# Substitutions in an antibody Fv against a YueH-like family protein

Target, a YueH-like family protein: MKIRQSTSENYSARVFIYENKKEGFFVVSIPDLYWSLQINEDLYGEALTEHLVMHLFNVVDEEEAEVLALRITHWLQEV

Starting heavy and light chains, each numbered sequentially: VH: QVQLVQSGAEVKKPGASVKVSCKAFGYTFTDQNMHWVRQAPGQGLEWVGWINTENGRTNYAQKFQGRVTMTRDTSISTAYMELSRLRSDDTAVYYCARDAEDGPGFDIWGQGTMVTVSS VL: DIQMTQSPSSVSASVGDRVTIACRASESIMRDVNWYQQRPGKAPQLLIYAASILHSGVPSRFSGSGSGTDFTLTINSLQPEDFATYYCQQGLTRPSTFGGGTKLEIK

Here is the predicted structure of the unmutated complex.
Amino acid sequence: MKIRQSTSENYSARVFIYENKKEGFFVVSIPDLYWSLQINEDLYGEALTEHLVMHLFNVVDEEEAEVLALRITHWLQEV
Amino acid sequence: QVQLVQSGAEVKKPGASVKVSCKAFGYTFTDQNMHWVRQAPGQGLEWVGWINTENGRTNYAQKFQGRVTMTRDTSISTAYMELSRLRSDDTAVYYCARDAEDGPGFDIWGQGTMVTVSS
Amino acid sequence: DIQMTQSPSSVSASVGDRVTIACRASESIMRDVNWYQQRPGKAPQLLIYAASILHSGVPSRFSGSGSGTDFTLTINSLQPEDFATYYCQQGLTRPSTFGGGTKLEIK
């Protein structure tokens, strides 16, 4: 399990990344934002980022959601 | 301090191979993927490929597919790039660069390795 | 592949000037653009990521903007150490691609 720190003007939170290699998915959890998402390992790049933005809108504003989604995409993306 | 230290300059003849090393210091090597980027003299930056330092998976730019091999040895925190069947237009500085900790982009670069291919 | 087109290819400016460098992607890359500074004989250094976020330790005279296909890097009040070559990069899709570079020279 990987732990990353995301900090912006309006929040600072640890991002917990669990990988289930056997079942082929990730779980990304941000407890300080009361947010988590299960992500199929086949989702990557632009599609992953767009997916993350759509789910992050509920907990941060649009600009922050885009930046956080890019950070998470970067942290998850193998290729 | 976080840094990437590369092997020294190489002079090769056409048709030979070169293997460049990149040793990581000051961070957990398997936490960040490693990219290789080259720069021909007086030219811009060209992405060669990357390796997942944890599991060893790779992805190469199409123009290098079949000639480049990227590997790593996690026991010594070192990534490698081997380029085969060298030609004169492979003359460049080859950089390793890691994925940034805090977002996209490459936050730490090696000092570069000059590879000269000449007849 | 996504092409990144930088303009101008070179610019001459004086200390204290404001300079703007443009980068255009051949298709939408959202805001996934990074900017690098490369001084002669040195490795590139990350300035900006996600189009507008300053990397740690980068002076506030650097700023970036843009989304979709059109992006800019702005340097306010140029300093002597800012005379270098600047590159944009997209990393959203593979292969990662760089702009052709903009050489900023002292006038």

All structures and binding outcomes here were computed, and none came from an assay.

## Step 1: glutamate in place of light Tyr49, arginine in place of light Ser52

Light Tyr49 hydrogen-bonded to target Arg71, and light Ser52 grazed target Glu63. The predicted affinity with both substitutions trailed that of the parent, the best design so far. No reliable complex emerged, and neither substitution could be blamed alone.

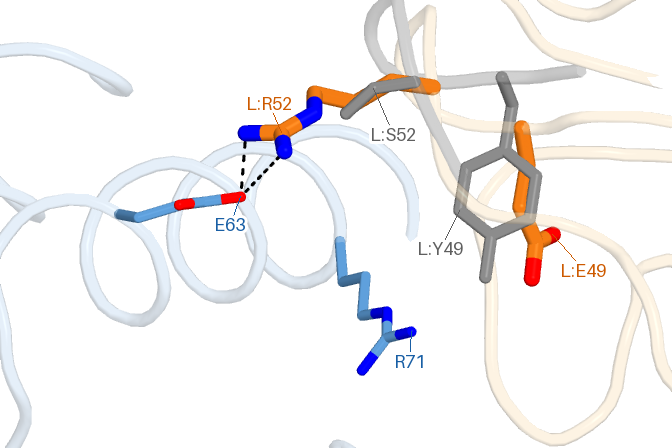
Light Glu49 and Arg52 with target Glu63 and Arg71; close-ups show old side chains gray, new ones orange and target residues blue. Dashes in these pictures mark polar contacts in a single prediction; only those that persist from model to model count as bonds in the text.

## Step 2: asparagine in place of heavy Gly103

Heavy Gly103, in CDR-H3, only brushed target Arg71. Once asparagine was in the sequence, computed affinity was essentially unchanged, and the parent stayed. The asparagine hydrogen-bonded to Arg71, perhaps gaining no more than it paid to shed water.

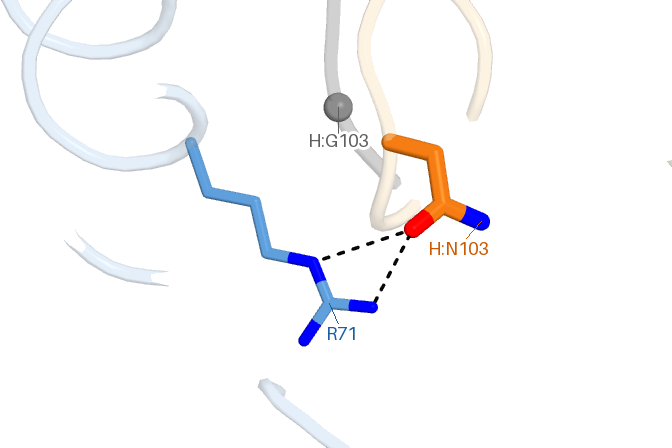
Asparagine in place of heavy Gly103, with target Arg71.

## Step 3: methionine in place of light Gly91

Light Gly91, in CDR-L3, made marginal contact with target Gln77. Modelled binding held about steady, and methionine was not kept. It rested against target His74, and heavy Arg57 gained a salt bridge to target Glu19, so added contacts did not guarantee a benefit.

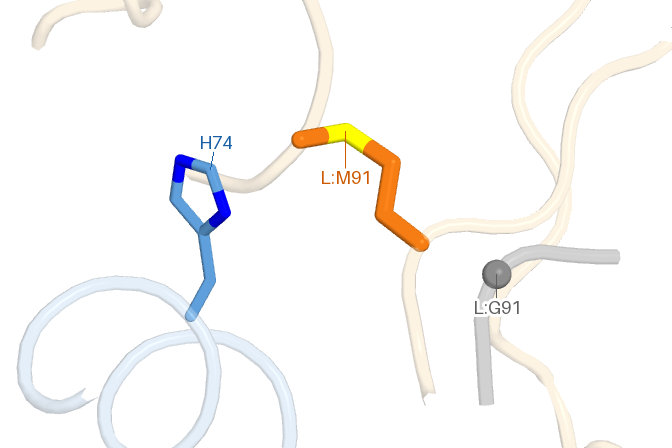
Methionine in place of light Gly91, with target His74.

## Step 4: valine in place of light Gly91

The same glycine beside target Gln77 next became valine. The predicted binding outlook was poorer than the parent's, with no dependable placement on the target. Valine branches close to the backbone and may have crowded a spot that flexible methionine could fit.

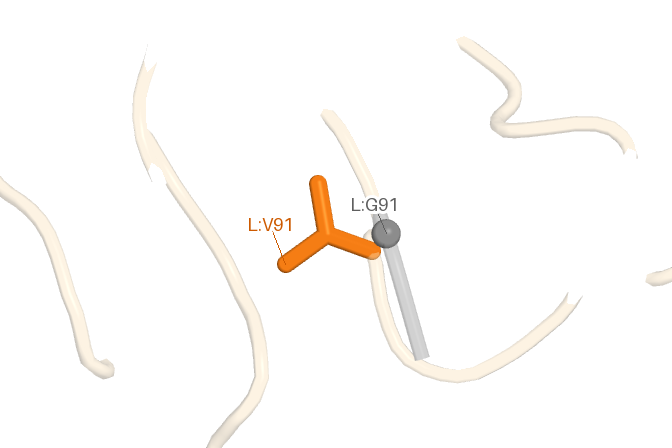
Valine in place of light Gly91, overlaid on the parent's pose.

## Step 5: leucine in place of heavy Asn33, tyrosine in place of light Arg94

Heavy Asn33, in CDR-H1, skimmed target Glu78, while light Arg94, in CDR-L3, had no consistent partner. With both replaced, recognition of the target was predicted to deteriorate. The binding geometry was uncertain, leaving the cause open.

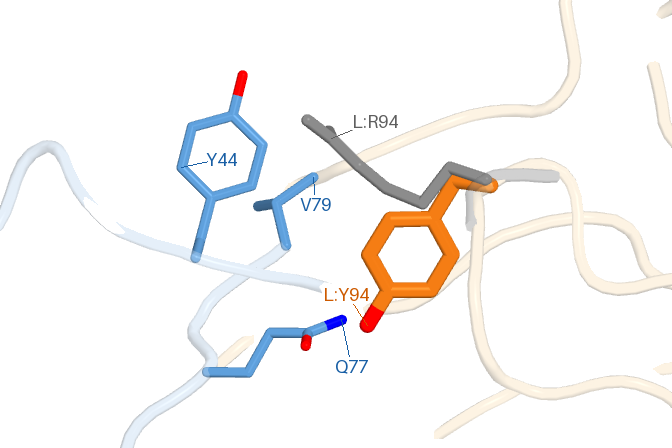
Tyrosine in place of light Arg94, overlaid on the parent's pose, with target Tyr44, Gln77 and Val79.

## Step 6: tyrosine in place of heavy Asn33

Here the asparagine beside target Glu78 changed alone. The prediction flagged an affinity loss and gave no trustworthy structure. An aromatic ring may have been too bulky near the target's C-terminal end.

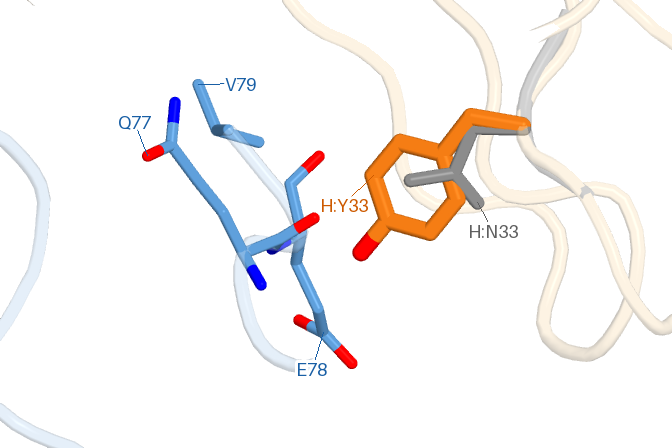
Tyrosine in place of heavy Asn33, overlaid on the parent's pose, with target Gln77, Glu78 and Val79.

## Step 7: asparagine in place of light Met30

Light Met30, in CDR-L1, lay across Glu46, Thr49 and Glu50 of a target helix. The expected affinity with asparagine fell below the parent's. No clear pose emerged, but a shorter, polar side chain probably could not cover that surface.

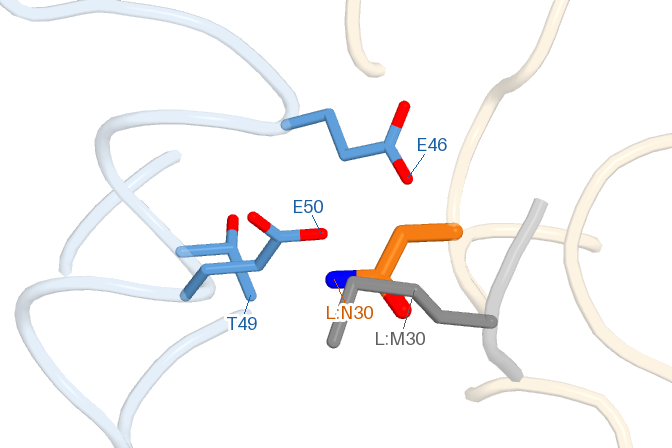
Asparagine in place of light Met30, with target Glu46, Thr49 and Glu50.

## Step 8: serine in place of heavy Arg57, histidine in place of light Arg94

Neither arginine had a lasting target contact. Once both were replaced, computed affinity was lower and the complex ill defined. Contacts did not explain this, although losing positive charge against an acidic target may have mattered.

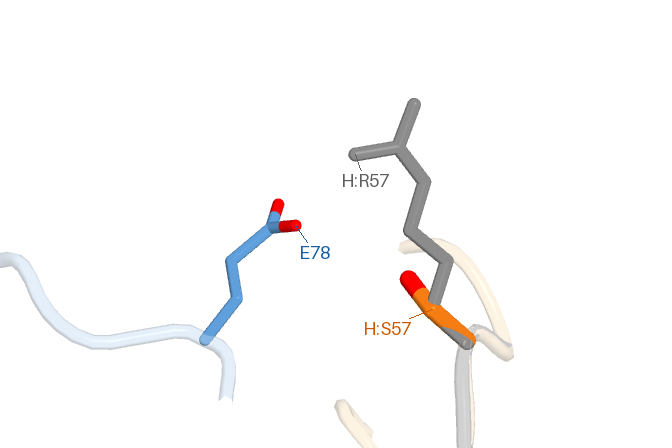
Serine in place of heavy Arg57, overlaid on the parent's pose, with target Glu78.

## Step 9: tryptophan in place of heavy Asp31, methionine in place of light Ile53

Heavy Asp31 made a backbone hydrogen bond to target Arg4, and light Ile53 leaned on target Val67. Predicted binding stayed roughly level, and the pair was not kept.

Both contacts survived, suggesting tolerant positions. The tryptophan also met target Ile3, and heavy Asn33 hydrogen-bonded to target Lys2. Possibly offsetting this, light Met30 and Leu92 lost their packing against target Glu50 and Glu46, respectively.

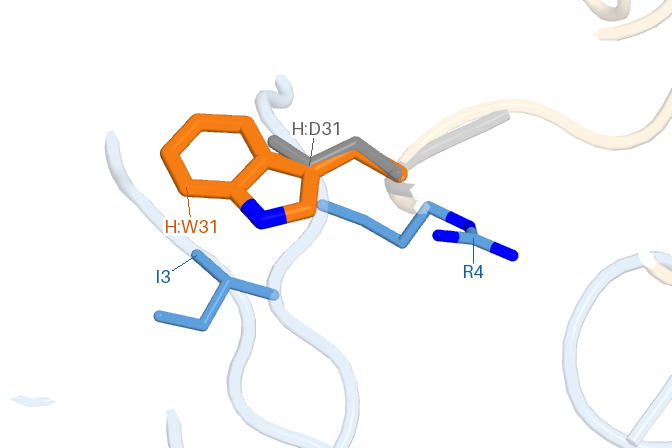
Tryptophan in place of heavy Asp31, with target Ile3 and Arg4 and the parent overlaid on the new pose.

## Step 10: lysine in place of light Met30, arginine in place of light Leu92

Both old residues touched target Glu46, with the methionine also covering Thr49 and Glu50. The modelled outlook for binding was negative, and no convincing pose was found. Positive charge looked suited to these glutamates, but may have been a poor exchange for nonpolar packing.

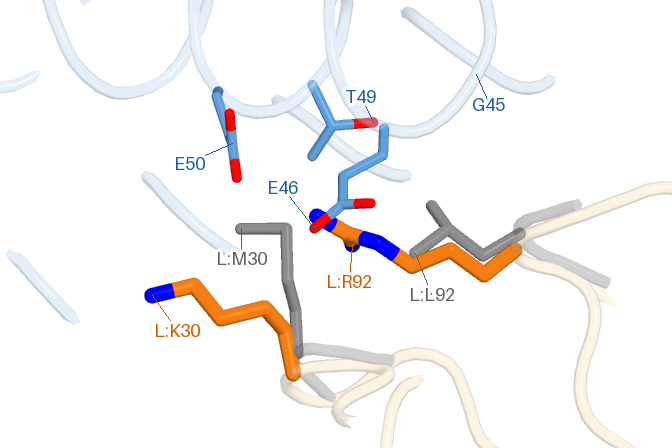
Light Lys30 and Arg92, overlaid on the parent's pose, with target Gly45, Glu46, Thr49 and Glu50.

## Step 11: arginine in place of heavy Trp50, aspartate in place of heavy Pro104

In the parent, still the starting design, heavy Trp50 in CDR-H2 rested on target Glu78, and heavy Pro104 in CDR-H3 on target Leu70. With both substitutions made, predicted recognition improved greatly, and this design became the parent.

Heavy Arg50 kept the packing, formed a salt bridge with target Glu78 and hydrogen-bonded to the backbone of Glu78 and Val79. Heavy Asp104 formed a salt bridge with target Arg71, against which heavy Asp102 now packed. Heavy Arg57 paired with target Glu19 and lay against Val79. Matching charges at both sites probably helped, though neither substitution was tested alone.

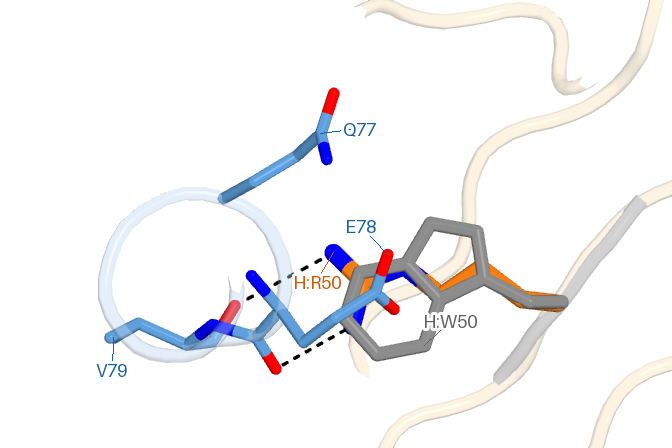
Arginine in place of heavy Trp50, with target Gln77, Glu78 and Val79 and the earlier binder overlaid on the new pose.

## Step 12: leucine in place of light Arg94

Light Arg94 now held target Gln77 through packing and hydrogen bonds, and Glu78 through a salt bridge. The computed affinity with leucine fell far short of the parent's. The pose was unresolved, but leucine's side chain offers neither charge nor hydrogen bonds, a plausible cause.

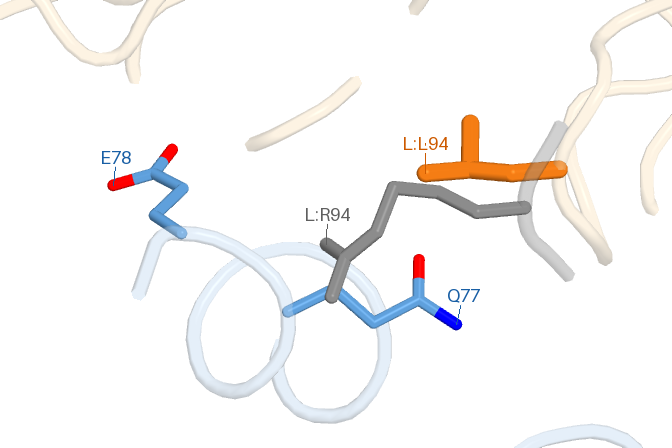
Leucine in place of light Arg94, with target Gln77 and Glu78.

## Step 13: phenylalanine in place of heavy Arg57

Heavy Arg57, in CDR-H2, bridged to target Glu19 and touched Val79, though it sat near the like-charged target Lys21. Once phenylalanine was present, expected affinity was much lower.

The ring found no stable partner. Heavy Arg50 lost its packing and salt bridge with target Glu78, and heavy Glu54 its bridge to target Lys2. Arg57 may therefore have steadied the whole loop.

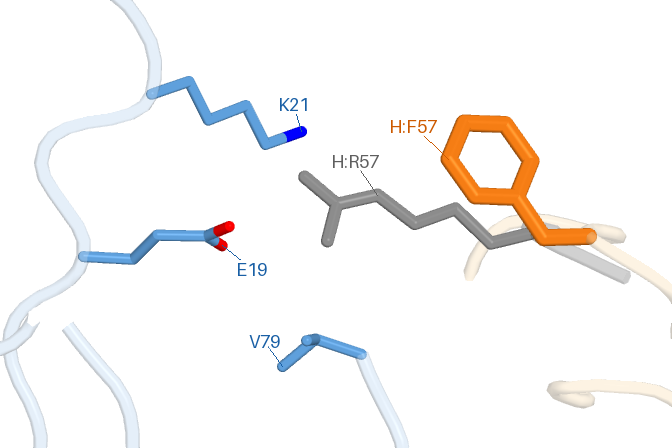
Phenylalanine in place of heavy Arg57, with target Glu19, Lys21 and Val79.

## Step 14: asparagine in place of light Met30

Light Met30 still spanned target Glu46, Thr49 and Glu50. With asparagine, modelled binding deteriorated sharply versus the parent.

Asparagine touched Thr49 and hydrogen-bonded to Glu50 but left Glu46. Heavy Asn33 and light Leu92 gained contacts with target Glu78 and Gln77, respectively, while heavy Arg50 lost its salt bridge and light Arg94 a backbone hydrogen bond. As in step 7, methionine's broad packing seemed hard to replace.

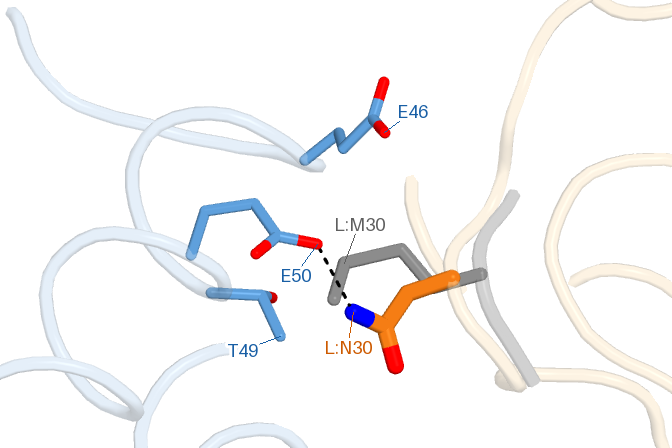
Asparagine in place of light Met30, with target Glu46, Thr49 and Glu50.

## Step 15: methionine in place of light Gly91

In this parent, light Gly91 made a backbone hydrogen bond to target Gln77. The predicted binding outlook with methionine was positive, and it was carried forward.

Methionine kept that bond and lay against target His74. Heavy Asn33 and Asp99 settled against target Glu78, and light Arg31 bridged to target Glu63. Heavy Arg50 lost its salt bridge, and light Arg94 part of its hold on Gln77. Since the same His74 contact brought no gain in step 3, the benefit apparently depended on the remodelled heavy chain.

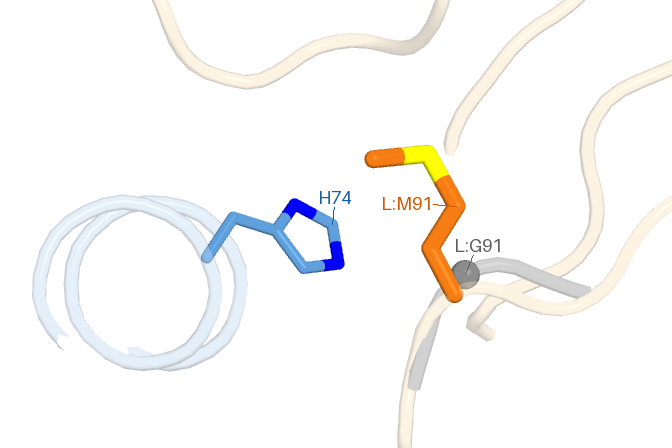
Methionine in place of light Gly91, with target His74.

## Step 16: threonine in place of heavy Asp99

Heavy Asp99, in CDR-H3, pressed against target Glu78, bringing negative charges together. The prediction flagged an affinity gain, and threonine was kept. It preserved the packing and hydrogen-bonded to Glu78, probably turning a repulsion into an attraction.

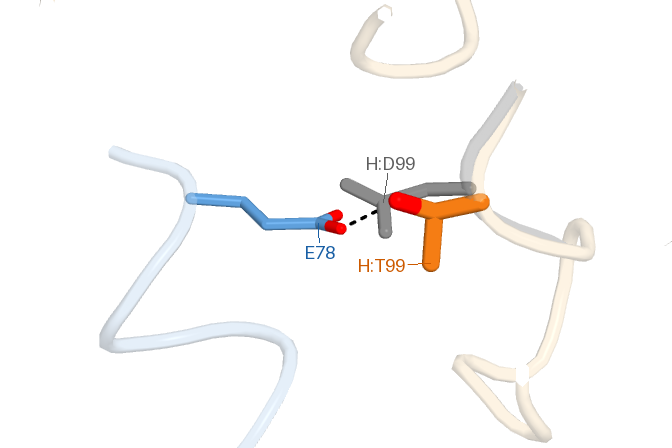
Threonine in place of heavy Asp99, with target Glu78.

## What this target wants from a binder

The best design carried heavy Arg50, Thr99 and Asp104 with light Met91, and was predicted to bind far better than the start.

Its sequence: VH: QVQLVQSGAEVKKPGASVKVSCKAFGYTFTDQNMHWVRQAPGQGLEWVGRINTENGRTNYAQKFQGRVTMTRDTSISTAYMELSRLRSDDTAVYYCARTAEDGDGFDIWGQGTMVTVSS VL: DIQMTQSPSSVSASVGDRVTIACRASESIMRDVNWYQQRPGKAPQLLIYAASILHSGVPSRFSGSGSGTDFTLTINSLQPEDFATYYCQQMLTRPSTFGGGTKLEIK

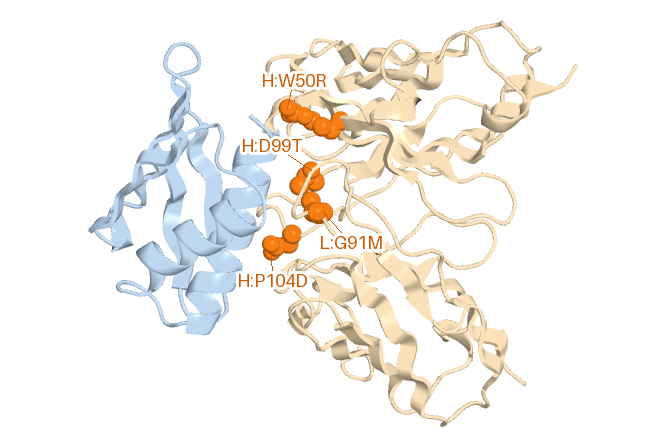
The final complex, with the target pale blue, the binder pale orange and the substituted side chains as orange spheres.

The predictions favored locally matched charges. Heavy Arg50 and Arg57 held the target's C-terminal end, with Arg57 also reaching target Glu19. Acidic heavy Asp102 and Asp104 met target Arg71, heavy Glu54 met target Lys2, and light Arg31 met target Glu63 and Glu66. Around target Gln77 and Glu78, they favored arginine at light 94 and small, neutral, polar side chains at heavy 33 and 99. Flexible, nonpolar methionines suited light 30 and, given the altered heavy chain, light 91.

They argued against hydrophobic replacements for heavy Arg57 or light Arg94, an acid at heavy 99, tyrosine at heavy 33, valine at light 91 and a short polar side chain at light 30.